Reading a nanobody interface with a U-box protein

The target is a U-box domain-containing protein from Adineta steineri, and the sequence shown may be just one domain of it. Its binding site combines loops bearing several nonpolar side chains with one face of a helix.

Target sequence: MENFKSLTCPITLARFIEPVIGSDCHTYERSAIVEWLQKHQTSPMTCQLMSIDSLRPNLAIKNLIDEISEITKTHQNSIPTDITPQIISDRPPPIPPRQSSKSINLDFR

Starting nanobody: QVQLQESGGGLVQPGGSLRLSCAASGFTVSDSLISWVRQAPGEGREWVSYIGATVDTPYYADSVKGRFTIARDNVKNTLYLLMDSLKSDDTAVYYCARFEPSSSRSRGGGPSHVWGQGTQVTVSS

A model of the two together, with the target as the first chain:
Amino acid sequence: MENFKSLTCPITLARFIEPVIGSDCHTYERSAIVEWLQKHQTSPMTCQLMSIDSLRPNLAIKNLIDEISEITKTHQNSIPTDITPQIISDRPPPIPPRQSSKSINLDFR
Amino acid sequence: QVQLQESGGGLVQPGGSLRLSCAASGFTVSDSLISWVRQAPGEGREWVSYIGATVDTPYYADSVKGRFTIARDNVKNTLYLLMDSLKSDDTAVYYCARFEPSSSRSRGGGPSHVWGQGTQVTVSS
């Protein structure tokens, strides 16, 4: 199933995880639009005033995305592991070894 | 001028690793929402990852979760994508894209993205 534009955040280009609708009537990924409004206090689409308090969940889109996820999960055999390292630093992470047996050094801060 | 330049692609065997770089000029990566997006031949664009500008929380597509890591280097003004356990399905041109909001001052523009030229990743058995 192709990604529909109505299921994709216009800021991040990602499929929605937590879709919210603003007073500008556009739907955004919550994390992206909250970051935007902390800096700008205006809609990134219309430049009109918009506040974080005006954001409301878009439950219709959320339910559609959850339903699509269940259909896709039923067709797939493997489930990705839940280990996702989070690296936040001023330096790039180390280049992984050439072989795939050790890909990430997690004891590195 | 706002520009993005990807590098670090190449030919690699399945199970191999690569590190992609997205070098930014004309803006600061820590102030921008920048996404990694890939496009396989004959296919639409597929979002891969982004990292928040203010809060450094990374996000990944389900297809790459656990194998790819996004990182930001504010000193070098560069975004990285570390790719491990590469599969043939990861073969694509990888782009970084920066969101550009509408400008109330400009008559030219609704919101858009600035794209780099892309870097080719080929995973060949």

All structures and outcomes here are computed predictions, with no experiment behind them. Each mutant is made from, and compared with, the template, meaning the best design so far. Substitutions are always in the binder, whose three binding loops are CDR1, CDR2 and CDR3. Residues belong to the binder unless marked as the target's.

1. D56G+P58R changes two CDR2 residues, neither in steady contact with the target. Is this mutant predicted to be affinity-enhancing, affinity-reducing or neutral? Result: Neutral. Gly56 and Arg58 find no lasting partner either, which may explain the tolerance. The pose shifts and Val55 loses its backbone hydrogen bond to target Glu35, at no evident cost.

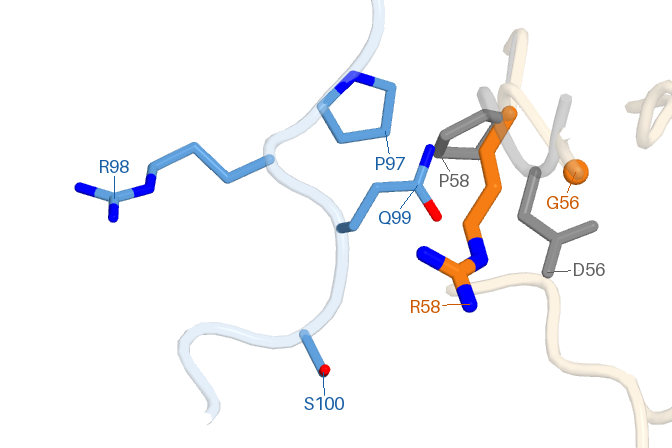
D56G+P58R near target Pro97, Arg98, Gln99 and Ser100, with old side chains gray, new ones orange and target residues blue. Each close-up shows one of several predicted models, with close polar atoms joined by dashes; a bond that most other predictions lack is treated as absent in the text.

2. F99N+H113G alters CDR3, where Phe99 rests against target Ile11 and Pro44, while His113 hydrogen-bonds to the backbone of target Ile11 and touches target Leu13. What does it do to predicted affinity? Result: Lowers it sharply. No reliable bound arrangement emerges. Removing both rings probably uncovers nonpolar surface, though their contributions cannot be separated.

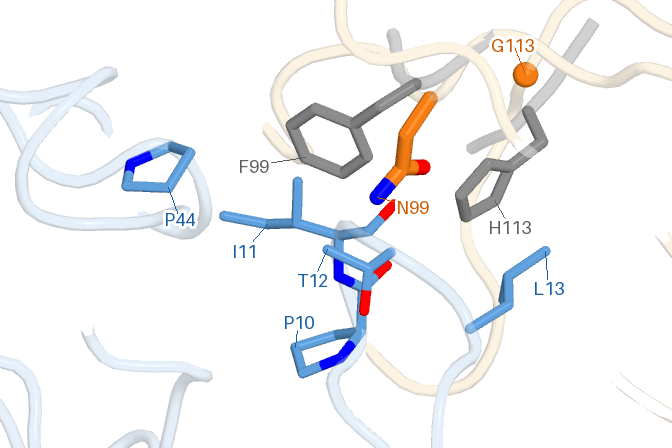
F99N+H113G overlaid on the template's pose, beside target Ile11, Leu13 and Pro44.

3. S102R replaces a CDR3 serine that hydrogen-bonds to the backbones of target Pro44 and Met45 and lies against the latter. What is the modelled binding outcome? Result: No meaningful shift. Arg102 keeps the backbone-to-backbone bond with target Pro44 and leans on target Met45 and Cys47. The added packing may offset the lost hydroxyl bonds.

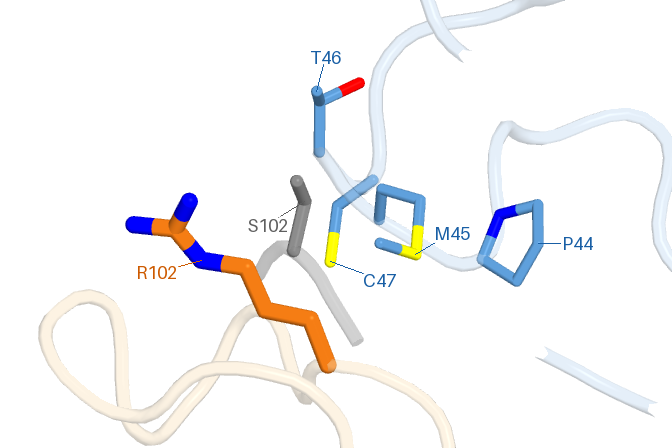
S102R beside target Pro44, Met45 and Cys47.

4. F99V puts a small branched side chain in place of the ring that meets target Ile11 and Pro44. Is predicted binding better, worse or a tie? Result: A tie. Val99 contacts target Ile11 and Trp36, and the shifted binder gains some contacts elsewhere while losing others. An aromatic ring appears unnecessary here.

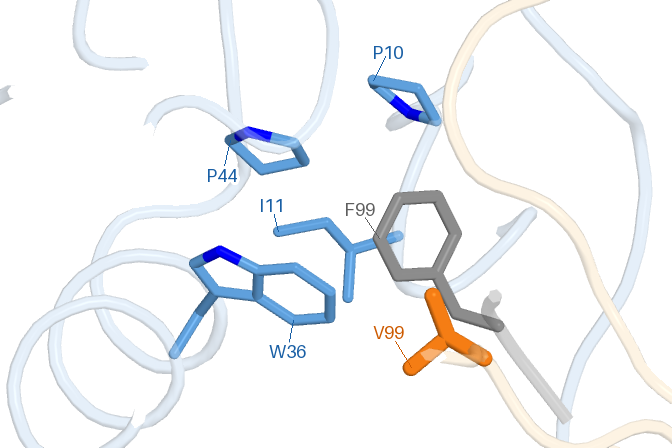
F99V among target Pro10, Ile11, Trp36 and Pro44.

5. S35D changes a CDR1 serine that hydrogen-bonds to the backbone of target Thr12. Should it be expected to enhance affinity, reduce it or be neutral? Result: A large predicted reduction. The binder can no longer be placed with confidence. Aspartate normally cannot donate a hydrogen bond as a hydroxyl does, and burying its charge is probably costly.

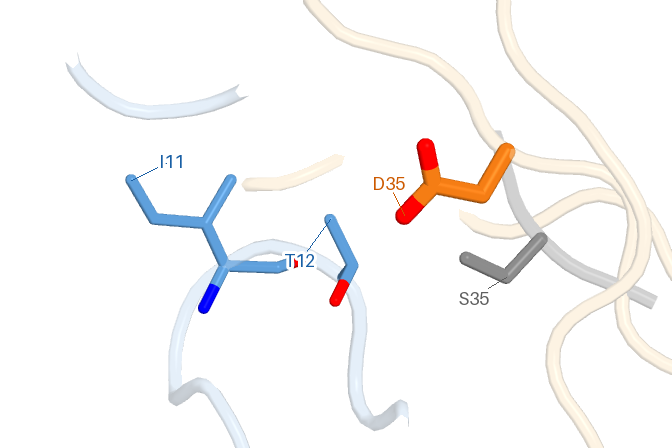
S35D beside target Ile11 and Thr12.

6. S102Y exchanges the serine bonded to target Pro44 and Met45 for an aromatic residue. What happens to computed affinity? Result: It stays about the same. Tyr102 retains the main-chain bond to target Pro44 and spreads over target Met45, Thr46 and Cys47, while Ser30 gains a backbone hydrogen bond to target Lys39. As with arginine, broader contact may merely repay the loss of serine's bonds.

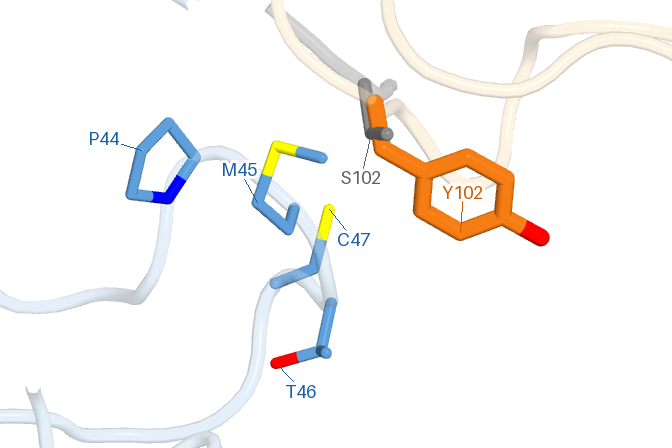
S102Y alongside target Pro44, Met45, Thr46 and Cys47.

7. Y59W+F99L replaces a CDR2 tyrosine that grazes target Ser31 and the phenylalanine lying on target Ile11 and Pro44. What binding outcome is predicted? Result: No appreciable change. Trp59 reaches target Ile17, Leu99 meets target Ile11 and Trp36, and Tyr50 loses its hydrogen bond to target Ser31. Like valine, leucine seems an adequate nonpolar occupant of position 99.

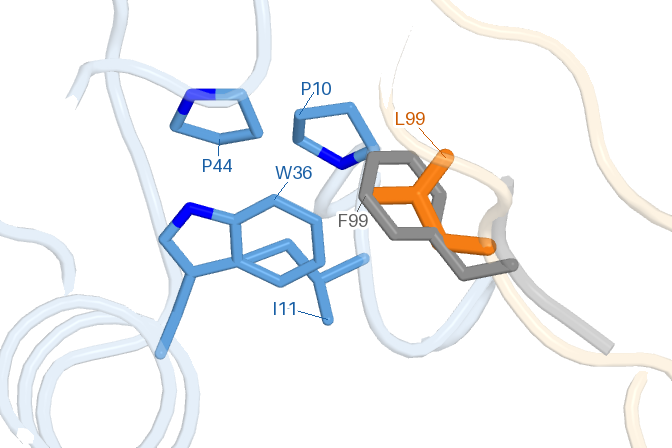
F99L with target Pro10, Ile11, Trp36 and Pro44.

8. Y50L removes a CDR2 tyrosine that covers target Thr12 and Ala14 and hydrogen-bonds to target Ser31. Is modelled binding better, worse or tied? Result: Far worse. No dependable pose is found. Mutants 4 and 7 lose the same hydrogen bond without harm, so the broad, flat ring is probably what leucine fails to replace.

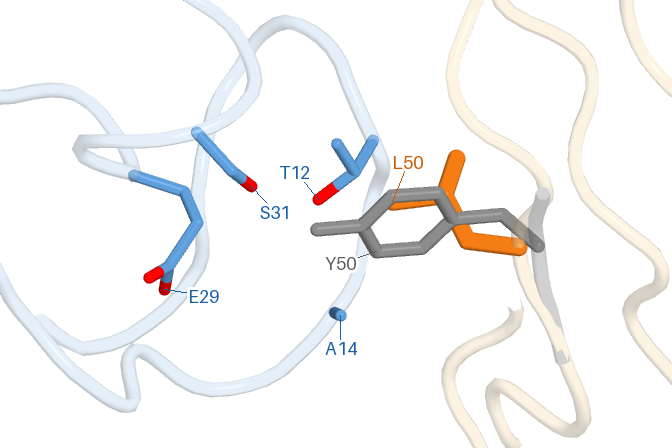
Y50L overlaid on the template's pose, near target Thr12, Ala14, Glu29 and Ser31.

9. F99P+S102R changes both the phenylalanine on target Ile11 and Pro44 and the serine bonded to target Pro44 and Met45. Is the prediction affinity-enhancing, affinity-reducing or neutral? Result: Affinity-enhancing, and this mutant becomes the template. Pro99 nestles against target Ile11 and Trp36, while Arg102 only brushes target Cys47. In the shifted pose, Tyr59 reaches target Ile17, Asp31 gains a backbone hydrogen bond to target Lys39, and Pro101 trades target Pro44 for target His40. Since S102R alone ties, the gain likely involves proline, perhaps through stiffening CDR3, although the pair may cooperate.

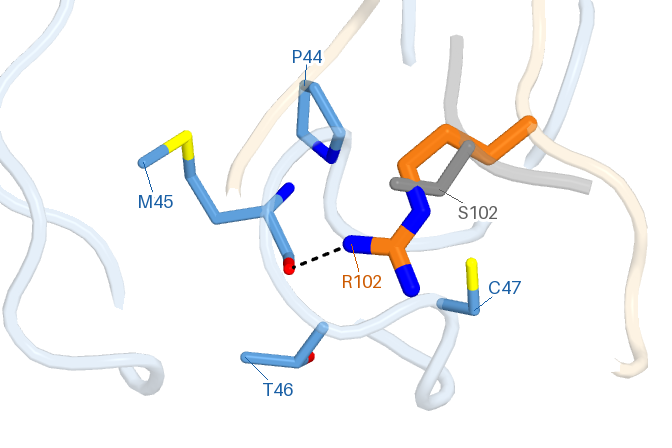
S102R near target Pro44, Met45, Thr46 and Cys47.

10. L33V+R102F shortens a CDR1 leucine now resting on target Thr12 and Ala32, and replaces the arginine grazing target Cys47. What does it do to expected affinity? Result: Lowers it. Val33 keeps only target Thr12, although Phe102 settles on target Cys47 and Asp31 gains a salt bridge to target Lys39. Shorter reach at position 33 is a plausible cause, but neither substitution is tested alone.

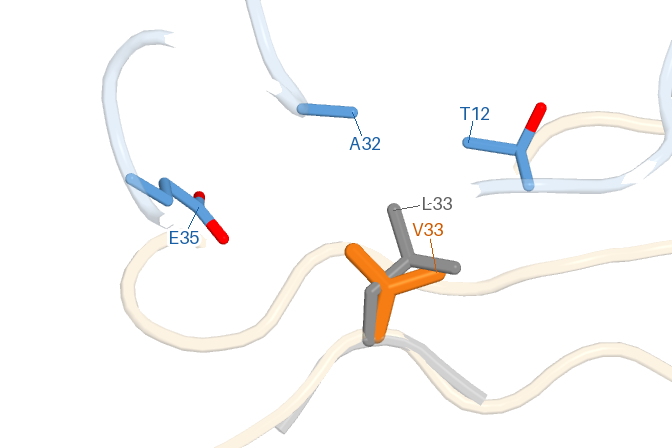
L33V near target Thr12, Ala32 and Glu35, with the template overlaid on the new pose.

11. T54S+R102S changes a CDR2 threonine that holds target Glu35 through packing and both backbone and side-chain hydrogen bonds, plus the arginine skimming target Cys47. What is the computed binding outcome? Result: A large reduction. The complex has no trustworthy pose. Serine and arginine tie at position 102 in the starting design, so suspicion falls on the loss of threonine's methyl group, which may orient its hydroxyl. The paired change leaves this unproven.

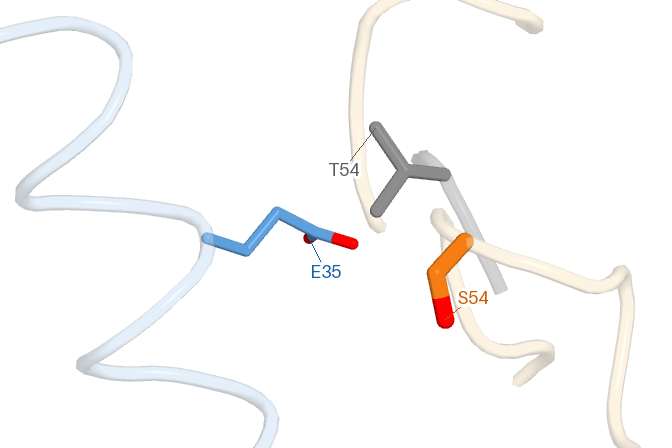
T54S overlaid on the template's pose, beside target Glu35.

12. L33S+R102L replaces the leucine against target Thr12 and Ala32 and the arginine at the edge of target Cys47. Does predicted binding come out better, worse or tied? Result: Much worse. Ser33 scarcely reaches target Glu35, Leu102 has no stable partner, and Tyr50 leaves target Ala14. A small polar residue at position 33 probably leaves the interface underfilled, though Leu102 may contribute.

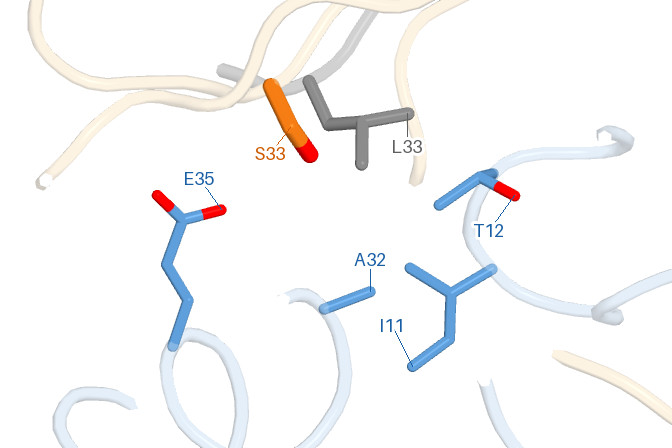
L33S among target Ile11, Thr12, Ala32 and Glu35.

13. G110L adds a side chain to a CDR3 glycine in faint contact with target Pro44 and Met45. Is it modelled as enhancing, reducing or neutral for affinity? Result: Enhancing, and Leu110 joins the template. The pose shifts, yet the leucine makes no steady target contact, so the contacts do not explain the gain.

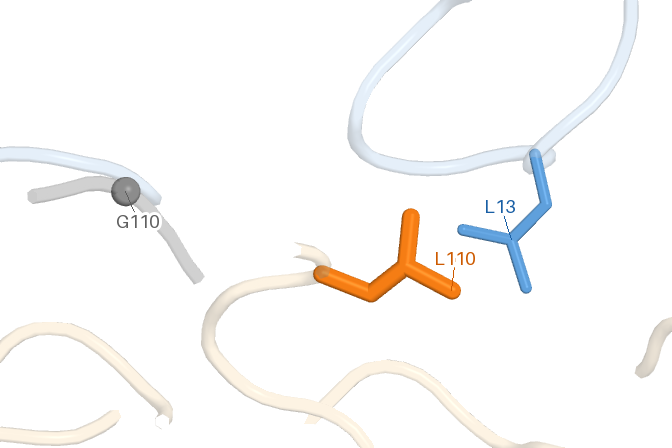
G110L and target Leu13, with the template overlaid on the new pose.

14. S35T+P111L changes the serine bonded to the backbone of target Thr12 and a CDR3 proline lying on target Pro10 and Met45. How does predicted affinity respond? Result: It rises, and both substitutions are carried forward. Thr35 keeps the hydrogen bond and adds packing against target Thr12, while Leu111 covers target Ile11 and Pro44. Framework residues Val37 and Trp47 leave target Leu13, and His113 stops packing against target Ile11. The new nonpolar fit may outweigh these losses, but neither substitution can be credited alone.

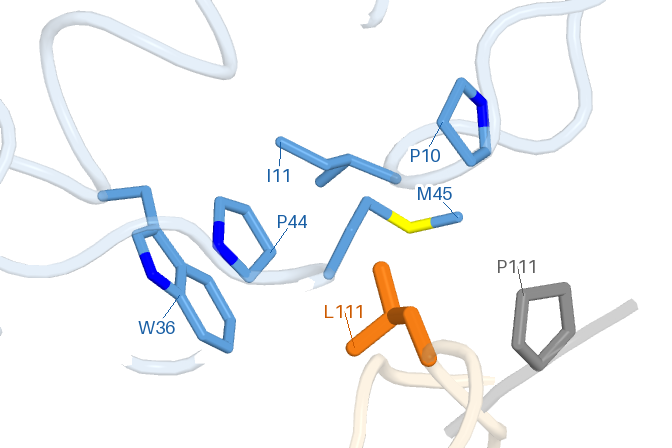
P111L near target Pro10, Ile11, Pro44 and Met45, with the template overlaid on the new pose.

15. P99E puts glutamate in place of the proline touching target Ile11 and Trp36. What is the expected effect on binding? Result: A steep reduction. The binder adopts a different pose, in which Glu99 retains only target Ile11. A charge probably suits this nonpolar patch poorly, consistent with its acceptance of phenylalanine, valine, leucine and proline.

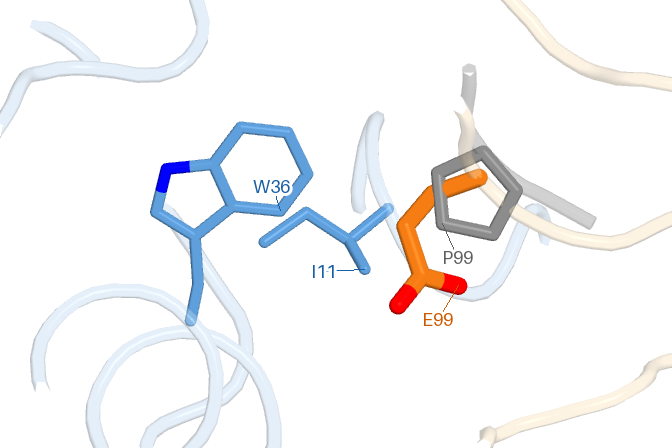
P99E beside target Ile11 and Trp36.

16. Y59T+R102G trims the tyrosine resting on target Ile17 and the arginine now lying against target Cys47. Is computed binding better, worse or a tie? Result: A tie, so the template stands. Thr59 and Gly102 only graze those same partners, suggesting that both contacts are peripheral.

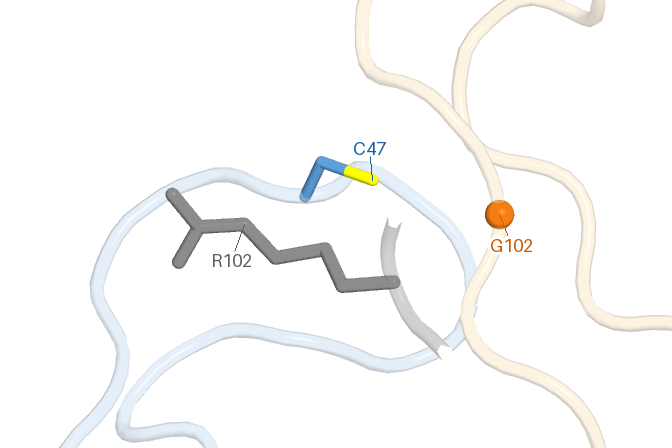
R102G and target Cys47, with the template overlaid on the new pose.

17. R105F+H113M replaces a CDR3 arginine with no steady partner and the histidine that bonds to the backbone of target Ile11 and touches target Leu13. Is it predicted to enhance affinity, reduce it or do neither? Result: Reduce it. Phe105 remains unengaged, and Met113 keeps the packing but lacks the hydrogen bond. Thr35 and Trp47 gain contact with target Leu13. The missing bond is the likeliest cost, although an effect of Phe105 cannot be excluded.

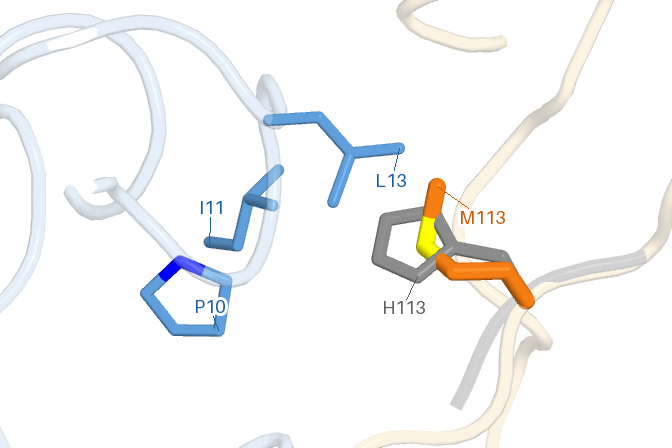
H113M near target Pro10, Ile11 and Leu13, with the template overlaid on the new pose.

18. L33H swaps the leucine contacting target Thr12 for histidine. What does it do to modelled affinity? Result: Lowers it greatly. His33 touches target Ile11, Ala32 and Glu35 and even hydrogen-bonds to the glutamate, but leaves target Thr12. Burying a polar ring may cost more than these new contacts return.

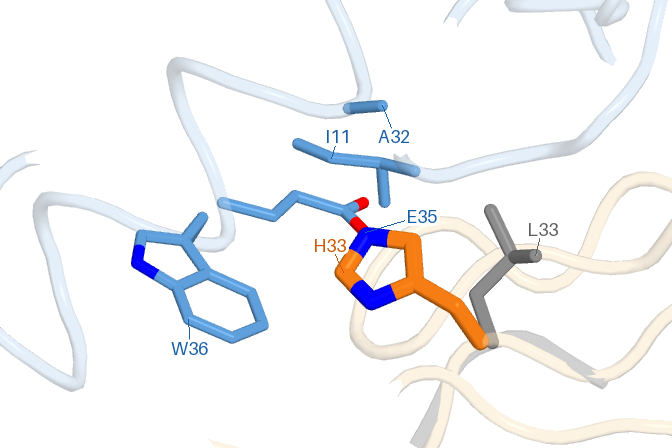
L33H among target Ile11, Ala32, Glu35 and Trp36.

The best design overall is mutant 14, which carries S35T+F99P+S102R+G110L+P111L. It is predicted to bind far better than the starting nanobody, with moderate confidence in the modelled interface.

Final nanobody: QVQLQESGGGLVQPGGSLRLSCAASGFTVSDSLITWVRQAPGEGREWVSYIGATVDTPYYADSVKGRFTIARDNVKNTLYLLMDSLKSDDTAVYYCARPEPRSSRSRGGLLSHVWGQGTQVTVSS

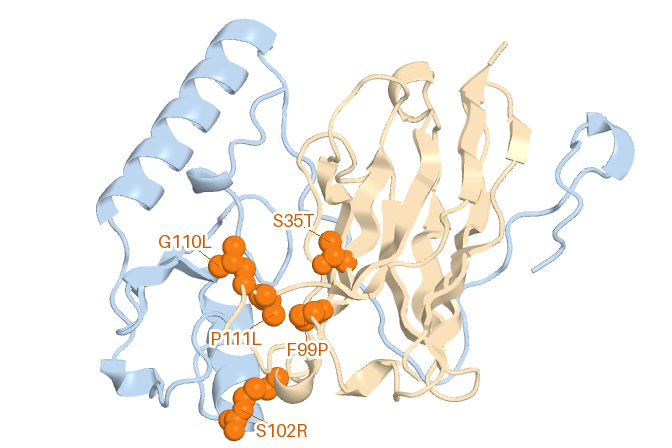
The whole final complex, with the target pale blue, the binder pale orange and side chains that differ from the start as orange spheres.

The predictions favor a binder that covers the target loop from Ile11 to Ala14 with nonpolar surface while hydrogen-bonding to its backbone. That means leucine at binder position 33, the tyrosine ring at 50, a small hydroxyl side chain at 35 and probably histidine at 113, with framework Trp47 and Trp115 alongside. Position 99 suits a nonpolar residue facing target Ile11 and Trp36. The best design uses proline there, with Leu111 covering target Ile11 and Pro44, and Leu110 apparently helping indirectly. On the helix side, Thr54 seems worth keeping against target Glu35.

Binder positions 59 and 102 appear permissive, and extra contact there brings little predicted benefit by itself. The predictions disfavor acidic residues at 35 and 99, leucine at 50 and histidine at 33. Paired substitutions also caution against shrinking residues 33 or 54, or giving up the hydrogen bond at 113.